Interviewer: The target is 3-hydroxyacyl-ACP dehydratase from Elusimicrobiaceae: MSLETALKNCFTGRRENRFLYLIPPGFPAFEGHFPGNPLLPAVCQTGLCADALSRQEGKPLEISAVARAKFMRPVLPGAQVQITLTPRPDGKTLCELADPISGQKFSQIIVQVKERV

The starting nanobody, numbered sequentially, is: QVQLVESGGGLVQAGDSLRVSCAGSGFTFSNYFLGWFRQAPGKEREFVASINNNGVTFYADSVRGRFTISRDNAESMMYLQMNSLKPEDTAVYYCAALPVLTLGDLKGPGKWYWGQGTQVTVSS

Backbone model:
């Protein structure tokens, strides 16, 4: 299973501009990142943003640029993650990843997307 | 109220197959993320396999291709088919369940529920 497909399969629900994902303990990217302290890599978090944007727009999108990324808390095995998508005046999108219960933020990522041909 | 009960463990020879089962009660099975974990003596509990509420599976590398997880939501059962068993697979196998949150209701325990475990012993 490709990493992209594995990320898509973590999706559990949507309400307006909010998207919910469950990151399983056996998610492939945890191996080697890091022994004894598994954390979801940044590339997986941007991949979730691309999946959420693709679902919102109803077409396959990919990240063409990451304008800014801030990582505040690690996403651990078994975490449930809410992604909130907020359009910006400059045409980019703010993707906020947070714990859906506590509201504590995992990351904030500003992305530019393009349609995947 | 959530209860998980494993069964089907036993003593087998290396290369044999064994199927362990997990019966769930006290919750709506289809609303839960399910998994199998195992713990060998003196080691930490480790992930074996999981199956989400949509039937998507993930496996630890050590069991991929040998083990198959499945769920039967109508009967509230989860299964682990273990083929080509090795002595390294010897462990207590635990089933586990995590409620899948919904954006309309973000209330819940936010924790895994665990069964009592079933012993699997693979002799060389």
């Amino acid at each position: 299973m490709s990493l992209e497909t594995a990320l898509k399969n973590c999706f559990t629900g949507r309400r307006e501009n909010r998207f919910l994902y469950l990151i399983p303990p056996g998610f492939p990217a945890f191996e080697g990142h890091f022994p004894g302290n598994p954390l979801l890599p940044a590339v997986c978090q941007t991949g979730l943003c691309a999946d959420a944007l693709s679902r919102q727009e109803g077409k396959p999108l990919e990240i063409s640029a990451v304008a800014r990324a801030k990582f505040m808390r690690p996403v651990l095995p078994g975490a449930q993650v809410q992604i909130t998508l907020t359009p910006r005046p400059d045409g980019k999108t703010l993707c906020e990843l947070a714990d859906p219960i506590s509201g504590q933020k995992f990351s904030q990522i500003i992305v530019q997307v393009k349609e995947r041909v | 109220q959530v209860q998980l009960v494993e069964s089907g463990g036993g003593l087998v020879q290396a290369g044999d197959s064994l199927r362990v089962s997990c019966a769930g009660s006290g919750f709506t099975f289809s609303n839960y993320f399910l998994g199998w974990f195992r713990q060998a003596p003196g080691k930490e509990r480790e992930f074996v396999a999981s199956i989400n509420n949509n039937g998507v599976t993930f496996y630890a590398d050590s069991v991929r291709g040998r083990f198959t997880i499945s769920r039967d939501n109508a009967e509230s059962m989860m299964y682990l088919q273990m083929n080509s068993l090795k002595p390294e697979d010897t462990a207590v196998y635990y089933c586990a369940a995590l409620p899948v949150l919904t954006l309309g209701d973000l209330k819940g325990p936010g924790k895994w529920y665990w069964g009592q475990g079933t012993q699997v012993t693979v002799s060389s």

All structures and changes in binding here are computed, not measured.

The first design makes V56→H and F58→V in CDR2. What do the original residues touch?

Designer: V56 rests on target N9, and F58 on target P24, G26, F27 and P28. Predicted affinity is essentially unchanged. H56 keeps N9 and V58 keeps P24 and G26, so the other two contacts seem dispensable. The starting design remains the baseline.

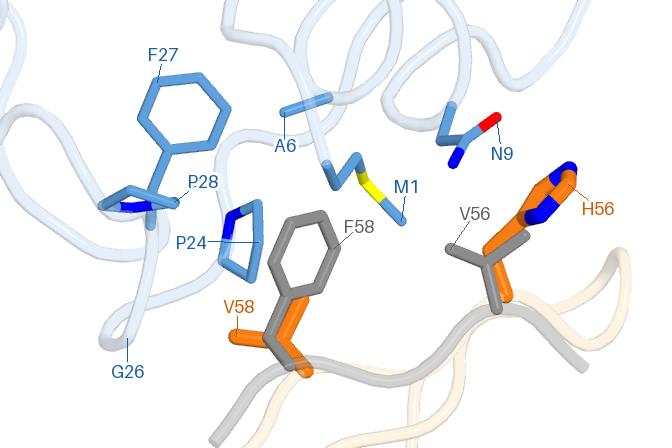
F58→V and V56→H near target N9, P24 and G26, with old side chains gray, new ones orange and target residues blue. The close-ups each come from a single predicted structure, whose polar contacts are dashed; the discussion ignores those that don't recur across predictions.

Interviewer: What about V56→S and F58→N, at the same contacts?

Designer: That comes out far behind in the prediction, with no reliable binding pose. Two small polar side chains may cover this surface poorly.

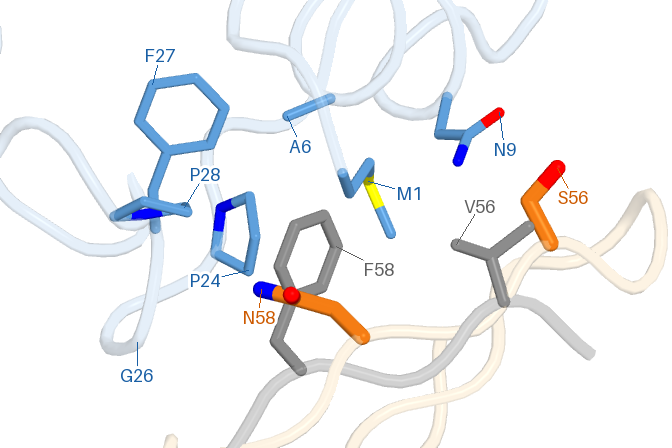
F58→N and V56→S beside target N9, P24, G26 and F27.

Interviewer: And F58→L with Y59→F?

Designer: F58 covers the target's proline-rich loop, while Y59 only grazes its G26. Predicted affinity falls, and the pose is uncertain. Since valine is tolerated at 58, size alone cannot explain this.

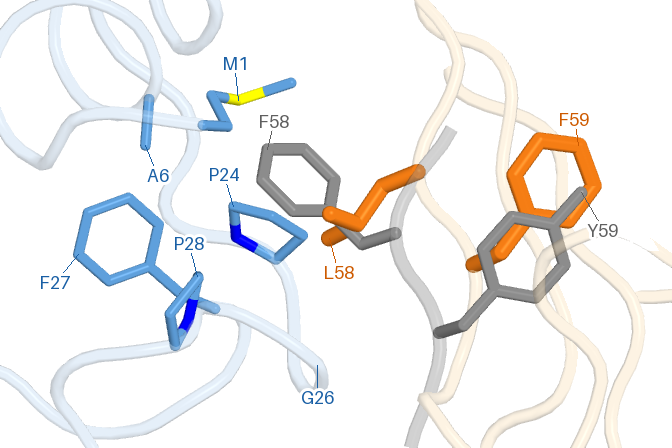
F58→L and Y59→F near target P24, G26, F27 and P28.

Interviewer: In CDR3, how do V100→I and G104→D fare?

Designer: V100 lies against target T12, and G104 just brushes target R15. Predicted affinity rises sharply, making this the baseline. I100 stays on T12 and D104 forms a salt bridge with R15, although F58 loses target F27 and L103 loses target Q82. The charge pair is a plausible cause, but the larger isoleucine may contribute.

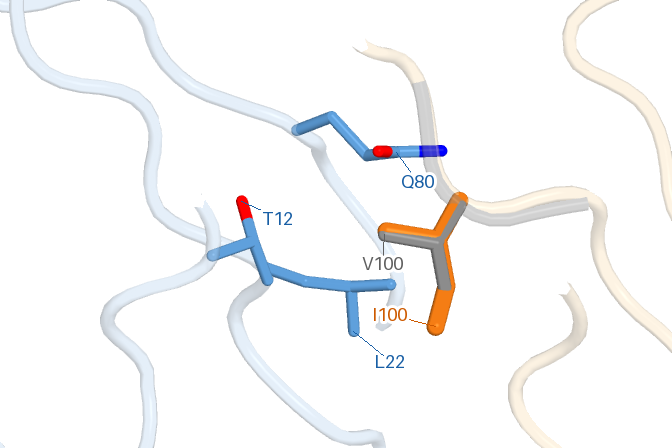
V100→I with target T12, L22 and Q80.

Interviewer: What happens on adding L103→F and G108→R?

Designer: L103 sits against target R14, R15, R18 and L20, and G108 skims target I101. The design comes out ahead in the prediction and becomes the baseline. F103 also reaches target F19 and Q82, with a backbone hydrogen bond to R15. R108 makes little contact, and binder L101 and L106 slip off target P100. A flat ring may suit the long arginine side chains, though neither mutation appears alone.

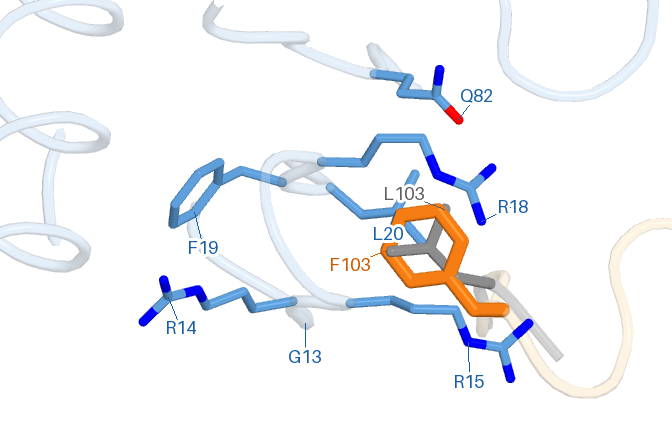
L103→F among target R14, R15, R18, F19, L20 and Q82.

Interviewer: Next, F58→W with L101→I?

Designer: F58 now touches target P24 and G26. Binder L101 contacts target I101 and Q80, hydrogen-bonding to Q80 through its backbone. The pair is predicted to be harmless but no help, so the baseline stands. Both replacements keep those contacts. The isoleucine adds target P100 and binder S50 bonds to target P25, but F103 loses target F19, so the changes may cancel.

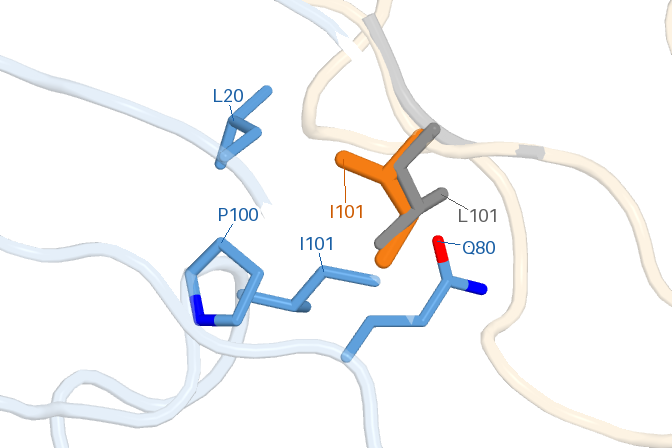
Binder L101→I beside target Q80, P100 and I101.

Interviewer: And F58→S with L101→F, at those same sites?

Designer: Predicted affinity falls steeply. S58 hardly reaches target G26. F101 keeps the backbone bond and gains target P100 but stops packing against Q80, while F103 loses target F19 and Q82. Serine may be too small, or the new ring may displace CDR3.

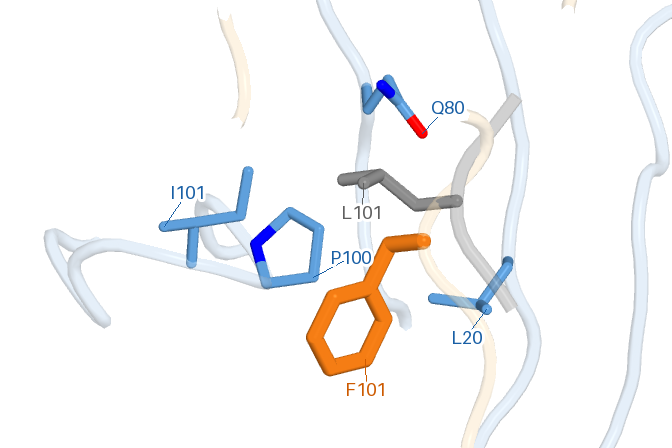
Binder L101→F near target L20, Q80, P100 and I101.

Interviewer: What does V56→N do alongside the reversion R108→G?

Designer: V56 contacts target N9, and R108 only grazes target I101. This is predicted to be very harmful. Both replacements keep those contacts; elsewhere F33 loses target P25, while F58 and binder L101 gain contacts. That leaves the large drop poorly explained.

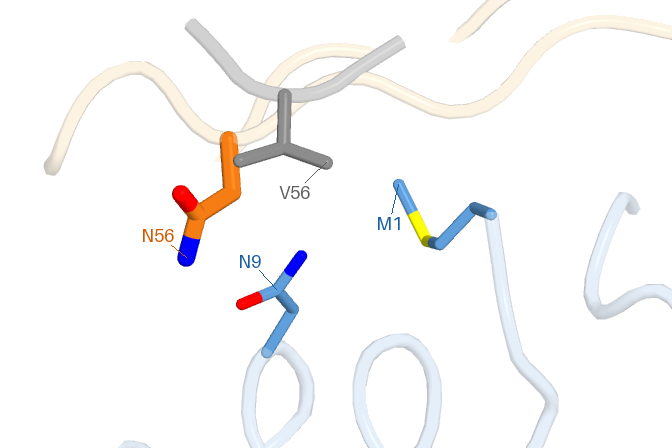
V56→N with target M1 and N9.

Interviewer: How about L101→P and F103→S?

Designer: Binder L101 holds target Q80 and I101, and F103 spans the target's arginine patch. The design comes out well behind in the prediction, without a dependable pose. Proline lacks a backbone NH and serine lacks a ring, so both anchors may suffer.

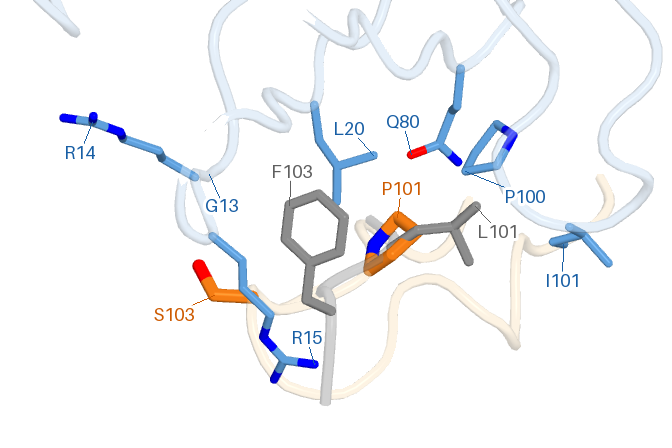
F103→S and L101→P overlaid on the earlier design's pose, near target R14, R15, L20 and Q80.

Interviewer: Then T57→I with T102→S?

Designer: These threonines make only glancing contact, T57 with target M1 and T102 with target L20. Predicted affinity falls. I57 has no lasting contact, S102 still grazes L20, and N52 loses its hydrogen bond to the backbone of target N9. The effect may be indirect, through loop shape.

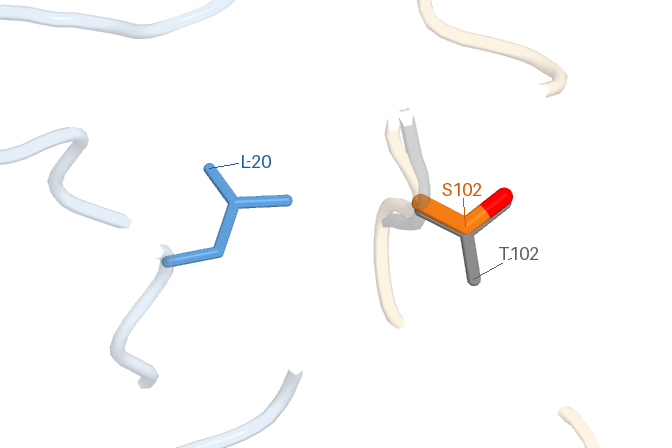
T102→S beside target L20.

Interviewer: What of V56→I and I100→W?

Designer: V56 meets target N9, and binder I100 meets target T12. Predicted affinity falls a long way. Both contacts survive, but F103 trades target F19 and Q82 for G13. The bulky tryptophan may shift CDR3, though I56 could share the blame.

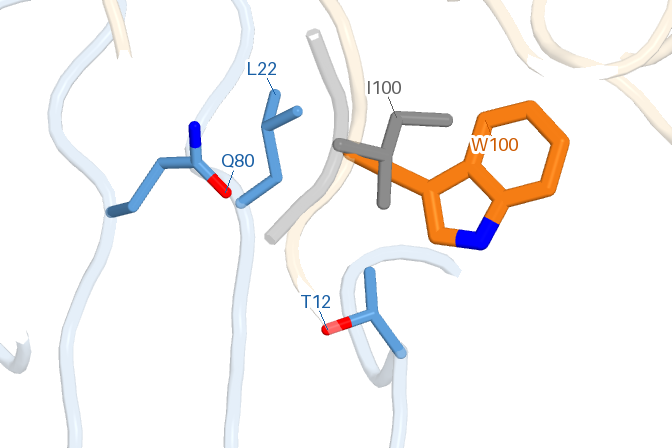
Binder I100→W near target T12, L22 and Q80.

Interviewer: And S50→R with L106→F?

Designer: S50 lightly touches target P24 and G26, and L106 target P100 and I101. Together the mutations are predicted to be very harmful, and no trustworthy pose emerges. Arginine may not fit beside the proline-rich loop, but that is speculation.

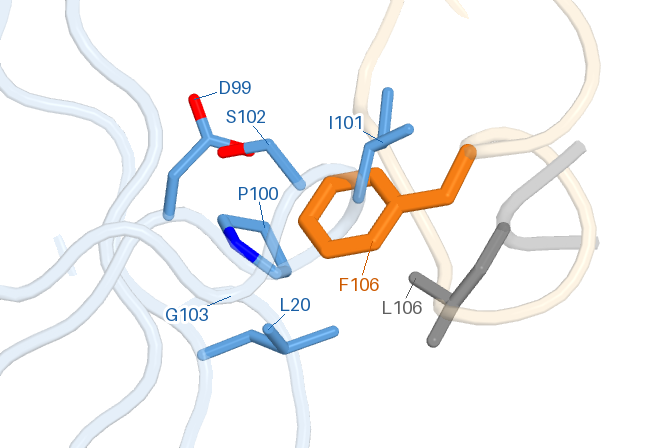
L106→F overlaid on the earlier design's pose, beside target L20, P100 and I101.

Interviewer: How does N52→L fare with L101→P?

Designer: N52 bonds to the backbone of target N9, and binder L101 to target Q80. The design comes out far behind in the prediction. L52 packs against target N9 and P24 but cannot make asparagine's bond. P101 shifts its backbone bond to target T12, and binder P99 also loses its bond to Q80. The new contacts apparently cannot replace these anchors.

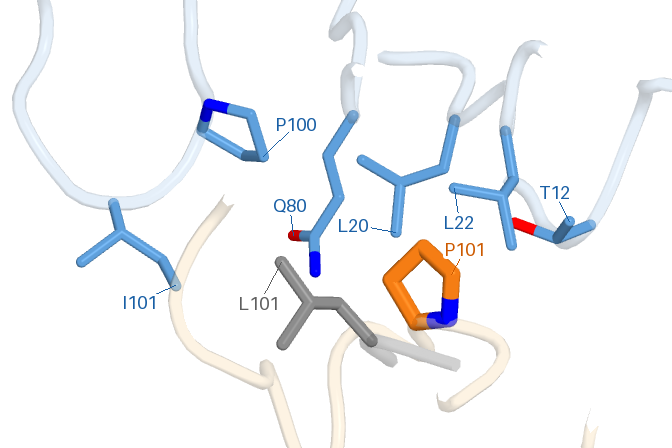
Binder L101→P among target T12, L20, L22 and Q80.

Interviewer: What about F103→P and D104→S?

Designer: F103 covers the arginine patch, and D104 pairs with target R15. Predicted affinity falls. P103 touches target G13, R14, R15 and L20 but misses R18, F19 and Q82, and S104 has no stable partner. Both the reduced packing and the lost salt bridge could matter.

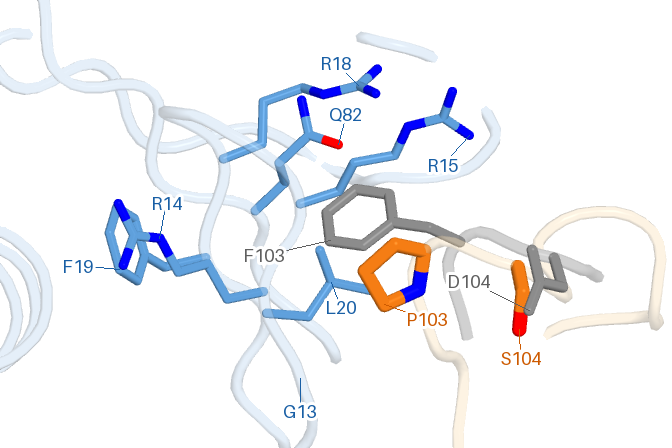
F103→P and D104→S near target R14, R15, R18 and L20.

Interviewer: And F58→Y with G110→S?

Designer: F58 rests on target P24 and G26, while G110 scarcely touches target I101. The pair is predicted to be helpful and joins the baseline. Y58 keeps the same contacts, S110 hydrogen-bonds to target Q80, and S50 bonds to the backbone of target P25. That last bond also appears with W58 without a net gain, so S110 may contribute.

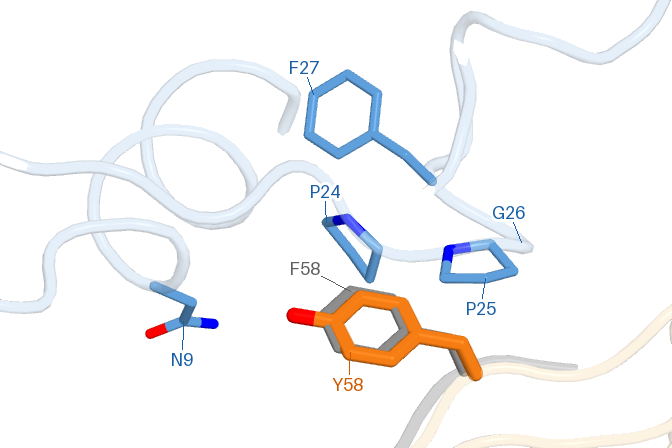
F58→Y beside target P24, P25, G26 and F27.

Interviewer: What do F33→M and F103→W do?

Designer: F33, in CDR1, covers target L22, P24 and P25, and F103 lies across the arginine patch. Predicted affinity falls heavily. W103 gains a bond to the backbone of target G13 but loses F19, M33 loses P25, and N52 loses its bond to target N9. Flexible methionine may be a poor substitute for a ring against proline, or tryptophan may be oversized.

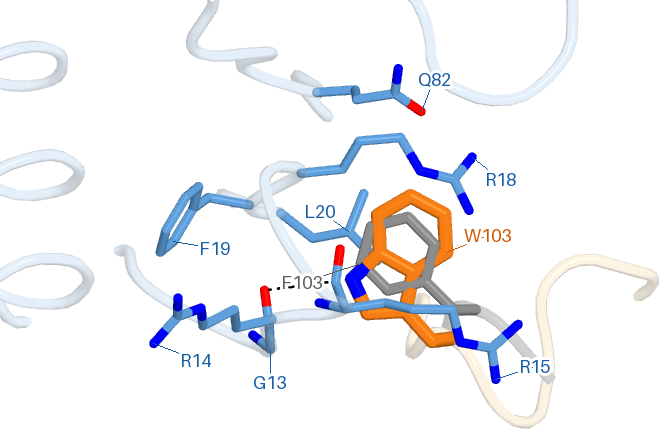
F103→W among target G13, R14, R15, R18 and L20.

Interviewer: And F103→D with L106→F?

Designer: F103 has its broad contact, while L106 brushes target L20, P100 and I101. This comes out behind in the prediction. F106 packs against target R18, L20 and P100, but D103 retains only R15 and forms no salt bridge. Despite the nearby positive charges, position 103 seems to need surface coverage more than an acid.

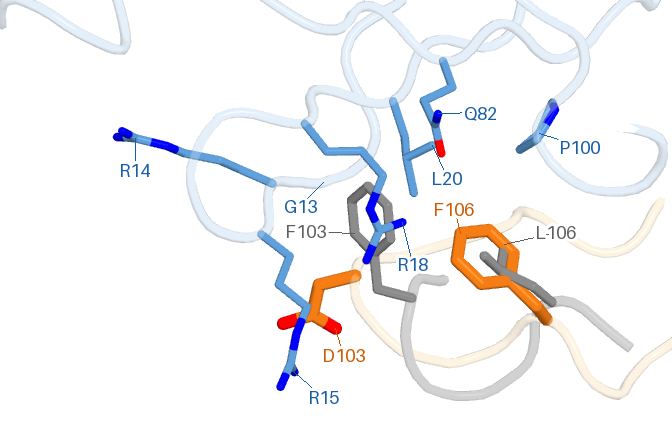
F103→D and L106→F near target R15, R18, L20 and P100.

Interviewer: Which design is best overall?

Designer: The one carrying F58→Y, V100→I, L103→F, G104→D, G108→R and G110→S. It comes out far ahead of the start in the prediction, with a confidently modelled interface.

Its sequence is: QVQLVESGGGLVQAGDSLRVSCAGSGFTFSNYFLGWFRQAPGKEREFVASINNNGVTYYADSVRGRFTISRDNAESMMYLQMNSLKPEDTAVYYCAALPILTFDDLKRPSKWYWGQGTQVTVSS

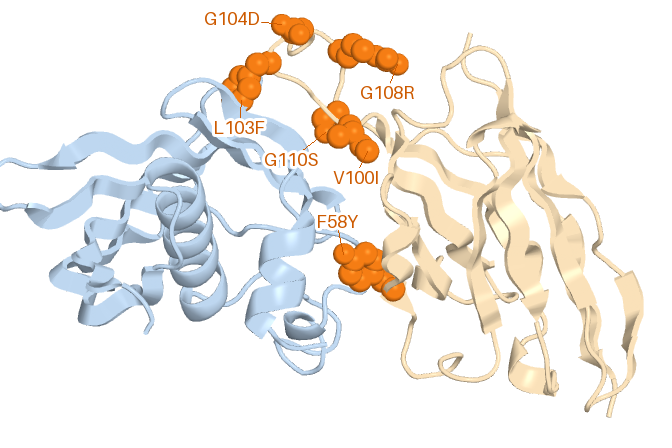
The final complex, with the target pale blue, the binder pale orange and the changed side chains as orange spheres.

Interviewer: What does this target want from a binder?

Designer: The predictions favor nonpolar cover for target L22 through G26, from binder F33, F37, F47, Y58, L98 and W112, with S50 and N52 bonding to the target's backbone. In CDR3 they favor phenylalanine at 103 across the arginine patch, aspartate at 104 facing target R15, and moderate aliphatic side chains at 100 and 101. Target Q80 takes hydrogen bonds from S110 and the backbones of binder P99 and L101.

They disfavor small polar residues at 56, 58 and 103, proline at 101, and bulky aromatics at 100 or 101. Because every mutation comes paired with another, these preferences for single positions remain inferences.